Side-chain replacements in a nanobody against a Motiliproteus STAS/SEC14 domain-containing protein

The target was a STAS/SEC14 domain-containing protein from Motiliproteus, possibly a single domain of it, with the sequence: MAITYTVKPLNQLIVVKYLGKNSDKGVISFFSELIDDPELDLHCDLLIDVTDAVVDAPESVERYTGLRRHWNSKWPQSSRIAVIAPLDLTYGMARMHIAYTGRSEEQYQVFRSAQEALAWLDQPASVLED

The starting nanobody, numbered sequentially rather than by an antibody scheme, was: QVQLVESGGGSVQAGGSLRLSCAASGYIFRFRVMGWFRQAPGKEREGVAALRLRRQETYYADSVKGRFTVSLDNAKNTVYLQMNSLKPEDTALYYCAAADRAKDDTLAPENYDYWGQGTQVTVSA

Folding the sequences together gives this model.
Amino acid sequence: MAITYTVKPLNQLIVVKYLGKNSDKGVISFFSELIDDPELDLHCDLLIDVTDAVVDAPESVERYTGLRRHWNSKWPQSSRIAVIAPLDLTYGMARMHIAYTGRSEEQYQVFRSAQEALAWLDQPASVLED
Amino acid sequence: QVQLVESGGGSVQAGGSLRLSCAASGYIFRFRVMGWFRQAPGKEREGVAALRLRRQETYYADSVKGRFTVSLDNAKNTVYLQMNSLKPEDTALYYCAAADRAKDDTLAPENYDYWGQGTQVTVSA
């Protein structure tokens, strides 16, 4: 599995981690399955860690358009989304993705470190420790 | 539209206990902090207890530490204030409050966005 997730229900947080290469269809499919999970509280905040994502080609406008439509139709406006993208390429791609979602900076932000992302979500650093 | 409704107030003798409830409704999923405040006649509104919802951390004014406990029932969207060993000095109108963002001073009233109507607590000697 190239994308995994962990639910921290007491912290109302879903932690998503990208591992390796992921196609546009794969990313869209993952978030579609996540949103359709009846056991999941979609009012959780979302922490998306793309540190270990492997990008071998620039993403297309069609990729971002598909992600925007699907995302905006299903994920609650009350949820905050933080992306951890330490590397310049993934940071730039994550910021492009935000533009396609139409969500405000209060709802969706990109950080270069886990520490910054967790602080913005008002989460303790220990939430990522098992 | 956010609405906070307090209940559970009343009269009790010193040393007694009360449990206040604050039922939240509306677009409540945006809340990051919930707290209890009180105002005695002729005094400023002061923070009593607060809960940072994502961090699961509680905060108390020094005057109530060890006697009061704040807690949350997510299933009922209700925050509670358990008040034990009540003193005449605890007599006040008690307010529930909530905020969209957590800030450094969780007991400062100016950091809260939504307020209930209040419920009276009276502690007789």

All structures and binding outcomes described here were computed, and none was measured experimentally.

(1) R101N, in CDR3, was predicted to diminish binding greatly. The nanobody's Arg101 had formed a salt bridge with target Glu106 while lying close to the like charge of target Arg80. A short, neutral asparagine could neither keep that bridge nor suffer that repulsion, but the mutant could not be placed reliably on the target. The starting design remained the parent sequence.

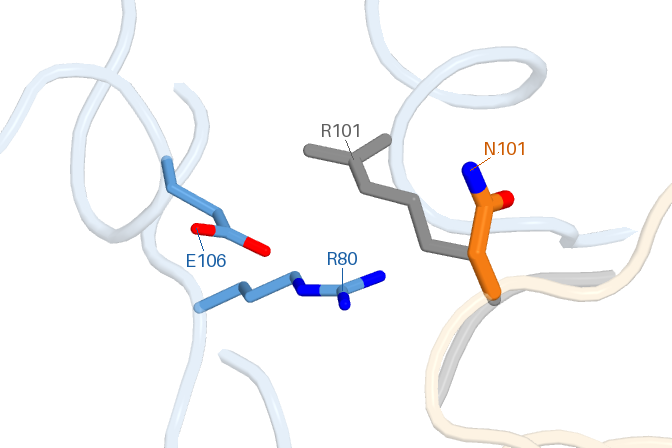
R101N laid onto the parent's pose near target Arg80 and Glu106, with the old side chain in gray, the new one in orange and target residues in blue. The close-ups each come from a single predicted structure, whose polar contacts are dashed; only those that persist from model to model count as bonds in the text.

(2) With F29H and R101N together, the modelled interaction became stronger. In CDR1, Phe29 had rested against target His43, whereas His29 lay against target Gln12. Asn101 gave up the bridge to Glu106 and hydrogen-bonded to target Arg80, exchanging a likely repulsion for a polar contact, although the nanobody's Arg54 lost its hydrogen bond to Gln12. Since R101N alone had fared poorly, His29 made the difference in this background, though it was never tested alone. Both replacements entered the parent sequence.

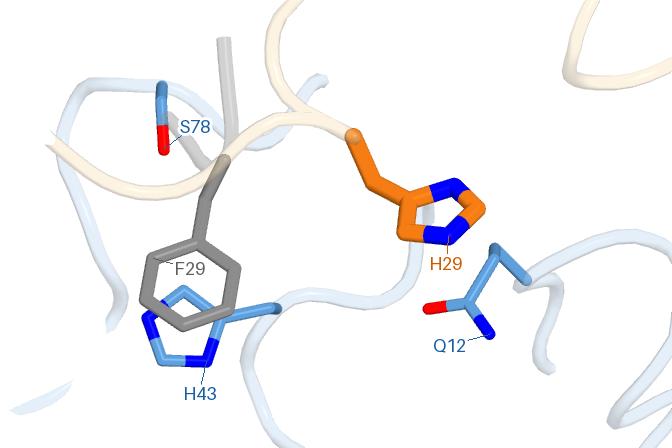
F29H with target Gln12, His43 and Ser78.

(3) Combining R55Y in CDR2 with A102T in CDR3 weakened the modelled interaction sharply. Arg55 had lain along the target loop from Asp122 to Pro124, hydrogen-bonding to the backbone of Gln123, and Ala102 had rested against Asp122. A stiff aromatic ring or a branched threonine may have fitted this loop poorly, but no dependable complex emerged to show which. Neither was kept.

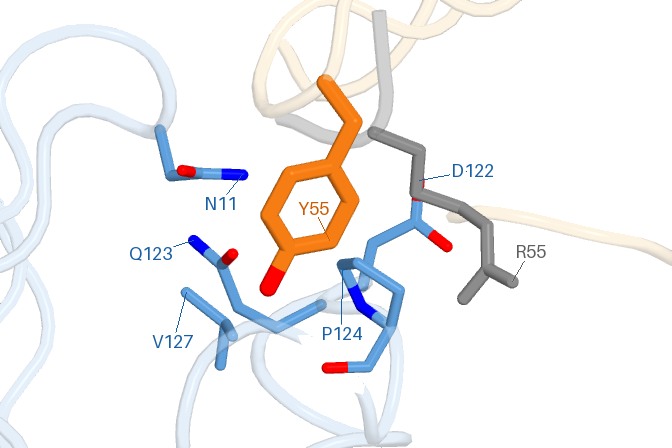
R55Y laid onto the parent's pose beside target Asp122, Gln123 and Pro124.

(4) R32W with R54Q was predicted to diminish binding severely. Arg32 in CDR1 and Arg54 in CDR2 had each formed a salt bridge with Asp45, on a target strand. The mutant's binding mode was unresolved, but two neutral replacements would have left that carboxylate without its positive partners, a plausible cause of the loss. The parent sequence was retained.

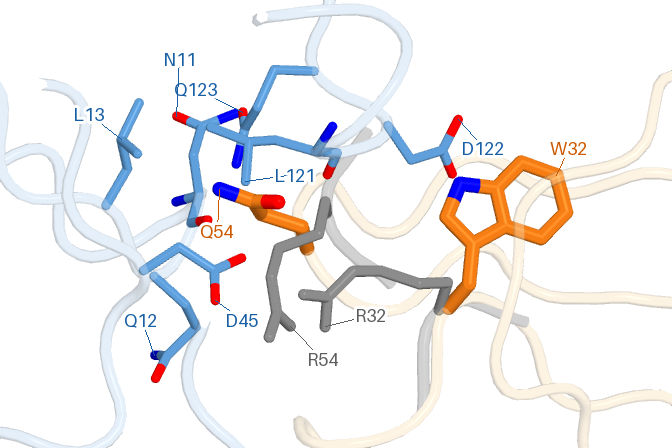
R32W and R54Q laid onto the parent's pose around target Gln12, Asp45 and Asp122.

(5) R54K was predicted to boost binding. Lysine preserved the salt bridge to target Asp45 and the backbone hydrogen bond to target Asn11, while shedding the arginine's packing against Gln12 and Gln123. The nanobody's Arg32 also came to rest against target Asp122. A slimmer cation may have served Asp45 while leaving more room for its neighbours. This mutant became the parent sequence.

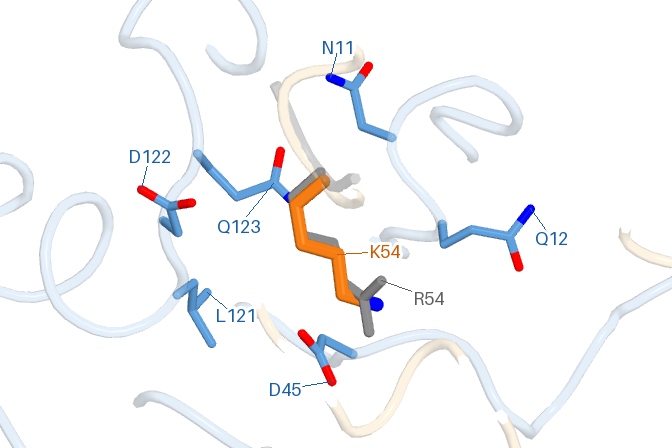
R54K among target Asn11, Gln12, Asp45 and Gln123.

(6) The modelled interaction grew stronger with T58S, in CDR2, although neither threonine nor serine made sustained contact with the target. Elsewhere, the nanobody's Tyr27 gained a hydrogen bond to target His43, and His29 settled against target His43 and Cys44, while Gln56 lost a hydrogen bond to the backbone of target Leu10. Removing a methyl group presumably acted indirectly, by a route the contacts did not reveal. Ser58 was carried forward.

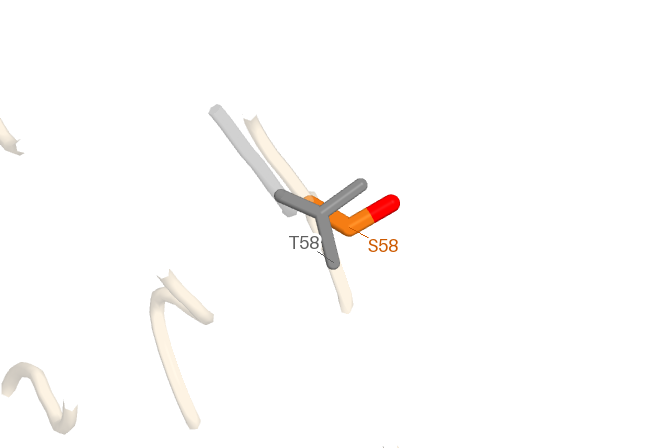
T58S, with no target residue close enough to be drawn.

(7) M34V, in CDR1, made the modelled interaction much weaker. Neither residue touched the target consistently, yet the nanobody's His29 lost its packing against target His43 and Cys44 and its hydrogen bond to Ser78. The long methionine probably supported the loop from within, in a way that a short, branched valine could not. Met34 was retained.

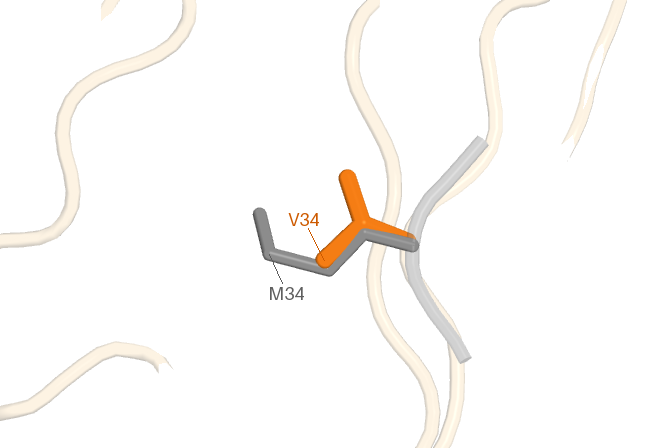
M34V, with no target residue near enough to appear.

(8) A large drop in predicted binding followed R32A with K54Y, and the mutant found no well-defined position. Arg32 had bridged to target Asp45 and lain against Arg80 and Asp122, while Lys54 had bridged to Asp45 and hydrogen-bonded to Gln12. As in mutant 4, both positive partners of Asp45 were removed at once, so their separate contributions stayed unknown. Both replacements were discarded.

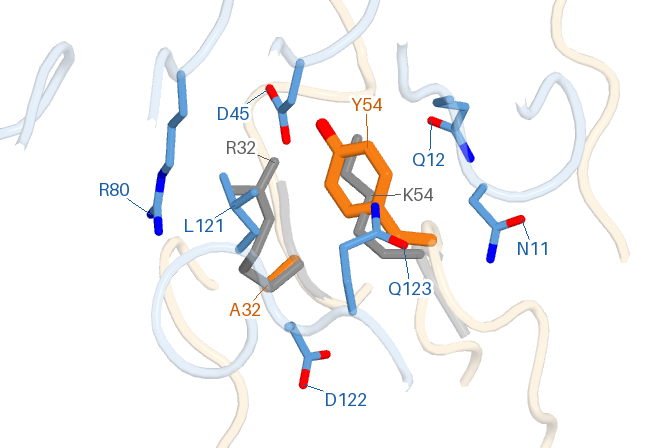
R32A and K54Y laid onto the parent's pose near target Gln12, Asp45, Arg80 and Asp122.

(9) R30D in CDR1, together with K54R, was predicted to diminish binding greatly. Asp30 kept the arginine's contact with target Ser78 and added hydrogen bonds to Ser78 and His43, while Arg54 maintained the bridge to Asp45. However, the nanobody's Tyr27 lost its hydrogen bond to His43, and His29 slipped away from His43 and Cys44. The new bonds may have come at the expense of a better CDR1 arrangement, although the return to arginine, less favored in the earlier comparison at position 54, could also have contributed. The parent sequence stood.

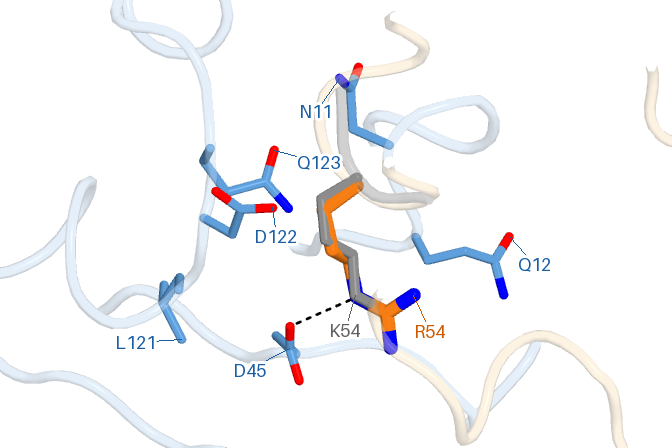
K54R with target Asn11, Gln12, Asp45 and Asp122.

(10) Y27P, in CDR1, left predicted binding essentially unchanged. Tyrosine had both hydrogen-bonded to target His43 and leaned against it, whereas proline kept only the packing. The hydrogen bond therefore appeared dispensable, at least when a compact ring held the contact. With no gain, Tyr27 stayed in the parent sequence.

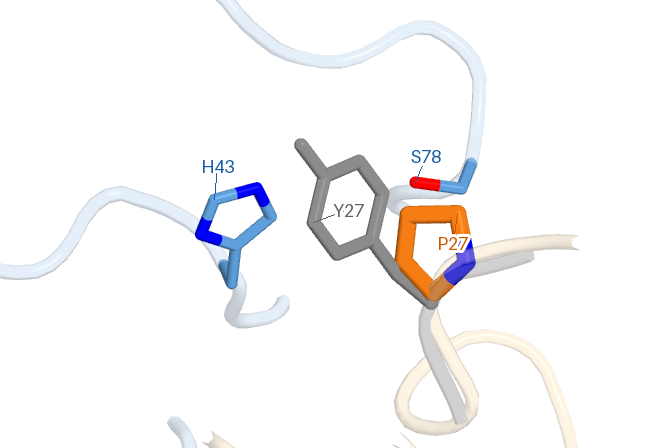
Y27P beside target His43 and Ser78.

(11) With D100E, in CDR3, the modelled interaction became weaker. The backbone hydrogen bond to target Arg80 survived, and the nanobody's Gln56 regained its bond to the backbone of target Leu10. However, Tyr27 lost hold of target His43, and Lys54 lost its salt bridge to Asp45. The extra methylene may have shifted the nanobody as a whole, since the charge was unchanged and the losses lay in other loops. Asp100 was kept.

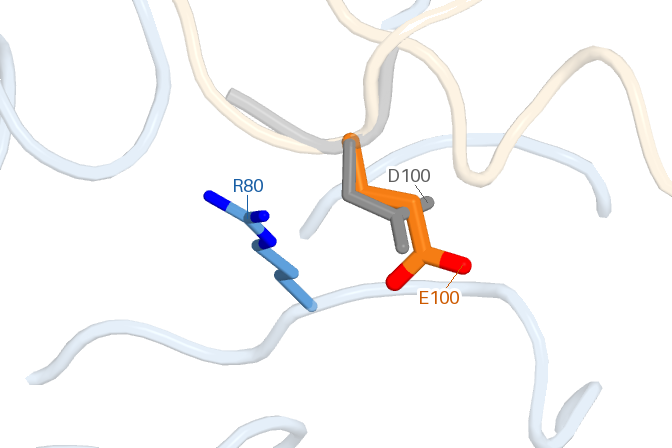
D100E next to target Arg80.

(12) H29L with R32Y was predicted to diminish binding markedly, and no trustworthy complex was obtained. His29 had nestled against target His43, Cys44, Ser78 and Ser79, hydrogen-bonding to both serines, and Arg32 had paired with target Asp45. A leucine side chain cannot form hydrogen bonds and tyrosine carries no charge, so either replacement could have been responsible. Neither was adopted.

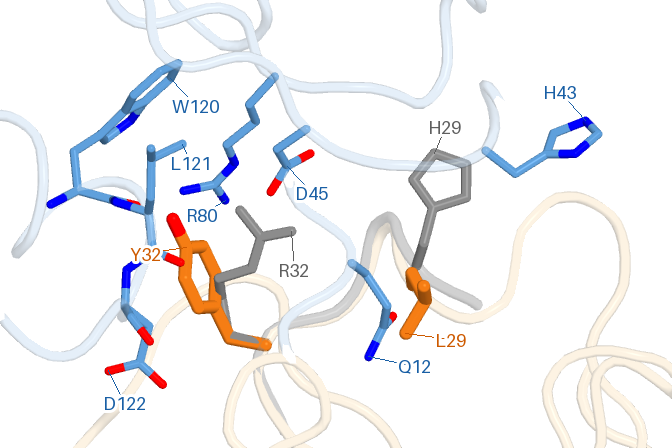
H29L and R32Y laid onto the parent's pose near target His43, Asp45 and Arg80.

(13) Pairing Y27P with M34V left the modelled interaction far weaker. Pro27 touched target His43 and Ser78, and Val34 again had no lasting target contact. The nanobody's His29 gained a hydrogen bond to target Gln12 but lost the same contacts with His43, Cys44 and Ser78 as in mutant 7. Because Y27P alone had been neutral and M34V alone damaging, valine was the likely cause. The parent sequence was unchanged.

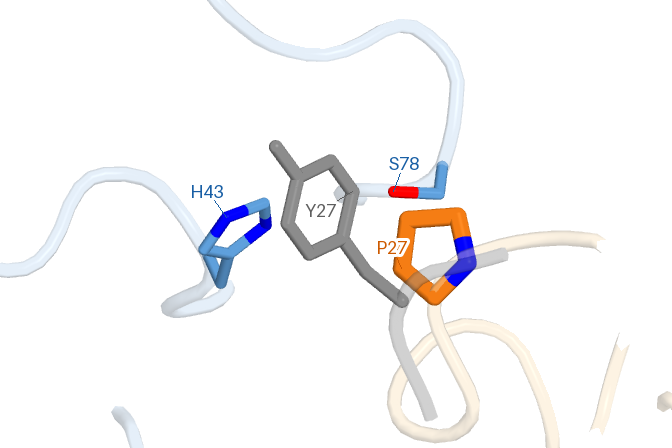
Y27P with target His43 and Ser78.

(14) Q56E in CDR2, with A102S in CDR3, was predicted to diminish binding substantially. Gln56 had lain against target Leu10, and Ala102 had only grazed target Asp122. A negative charge beside a hydrophobic leucine may have been costly, but the mutant's placement was too uncertain to explain so large an effect from such small changes. Both were dropped.

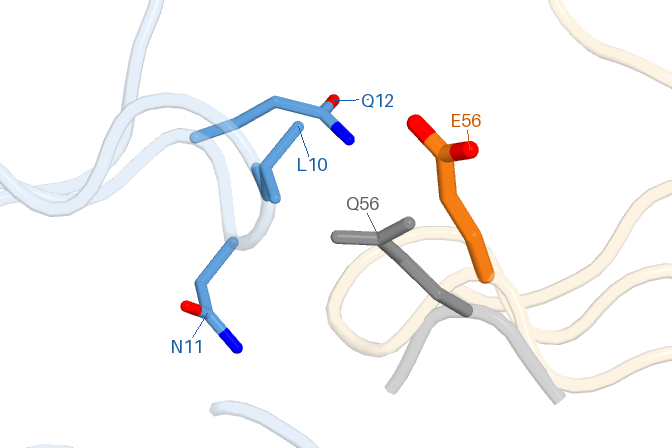
Q56E laid onto the parent's pose near target Leu10, Asn11 and Gln12.

(15) Y27L weakened the modelled interaction. Unlike tyrosine or proline, leucine kept no stable contact with target His43. The nanobody's His29 also lost its packing against target Cys44 and Ser78 and its hydrogen bond to Ser79, which a restored bond from Gln56 to the backbone of target Leu10 did not offset. Position 27 seemed to need a shape that could stay against His43, and hydrophobicity alone was insufficient. Tyrosine was retained.

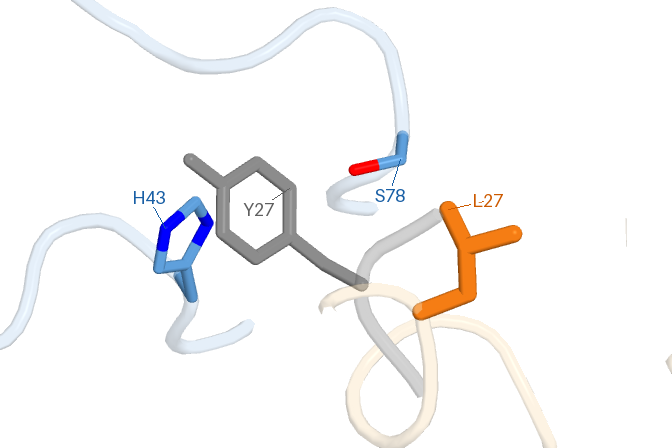
Y27L near target His43 and Ser78.

(16) L53I, in CDR2, made no appreciable difference to predicted binding. Both isomers only brushed target Leu10 and Gln12, so moving the side-chain branch probably had little to disturb. The parent sequence kept Leu53.

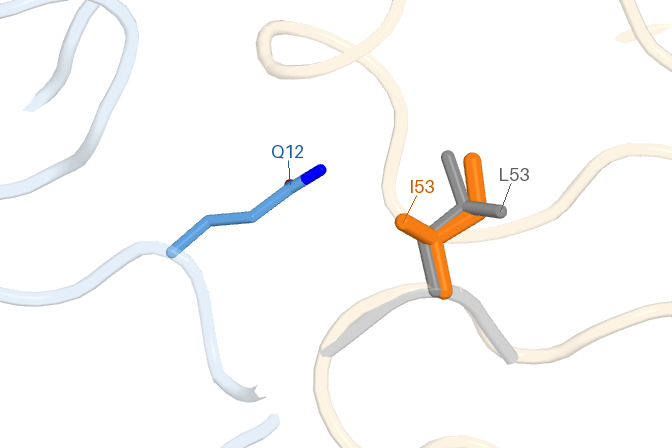
L53I beside target Gln12.

(17) The modelled interaction became much weaker with R30A and R55Y, and the mutant had no reliably predicted orientation. Arg30 had rested on target Ser78, while Arg55 had contacted target Asp122 and Pro124 and hydrogen-bonded to the backbone of Gln123. Tyr55 had also featured in the poor result of mutant 3, which cast suspicion on it, but it was never tested alone. Neither replacement was kept.

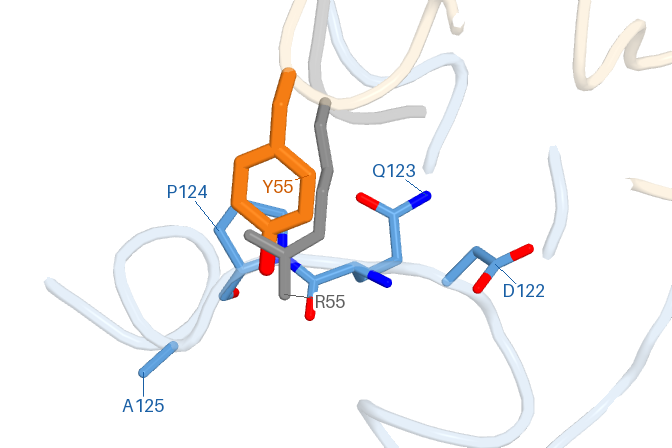
R55Y laid onto the parent's pose along target Asp122, Gln123, Pro124 and Ala125.

The best design overall was mutant 6, which carried F29H, R54K, T58S and R101N. It had a confidently modelled interface and was predicted to bind far more strongly than the starting nanobody.

Its sequence was: QVQLVESGGGSVQAGGSLRLSCAASGYIHRFRVMGWFRQAPGKEREGVAALRLKRQESYYADSVKGRFTVSLDNAKNTVYLQMNSLKPEDTALYYCAAADNAKDDTLAPENYDYWGQGTQVTVSA

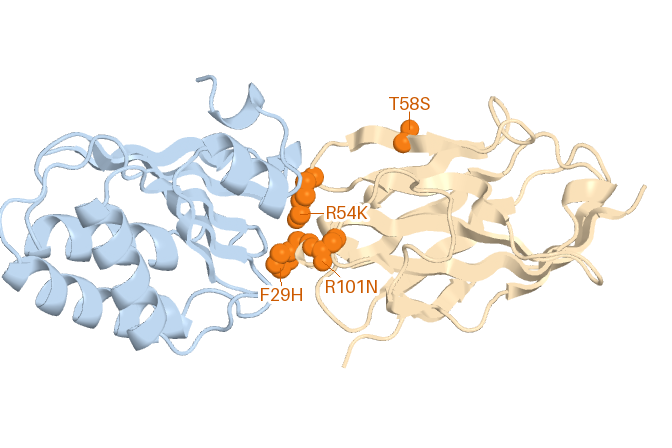
The whole final complex, with the target in pale blue, the nanobody in pale orange and side chains that differ from the start as orange spheres.

Taken together, the predictions favored positive charge around the target's acidic residues. Target Asp45 paired with the nanobody's Arg32 and Lys54, with lysine preferred to arginine at 54, while Arg52 bridged to target Asp122 and Arg55 lay along the same loop. At target Arg80, they favored a backbone hydrogen bond from Asp100 and a neutral, polar Asn101, the latter only in the company of His29. The target loops bearing His43, Cys44, Ser78 and Ser79 were best met by a histidine at 29 that could both pack and hydrogen-bond, flanked by tyrosine or proline at 27 and by Arg30. Gln56 covered target Leu10, and away from the contact surface Met34 and Ser58 were preferred, apparently for their influence on CDR1.

The predictions argued against valine at 34, leucine at 27 and glutamate at 100, each of which loosened contacts made by other residues. They also disfavored every mutant that removed the positive charge at 30, 32, 54 or 55, or placed glutamate at 56, although these replacements were only examined in pairs.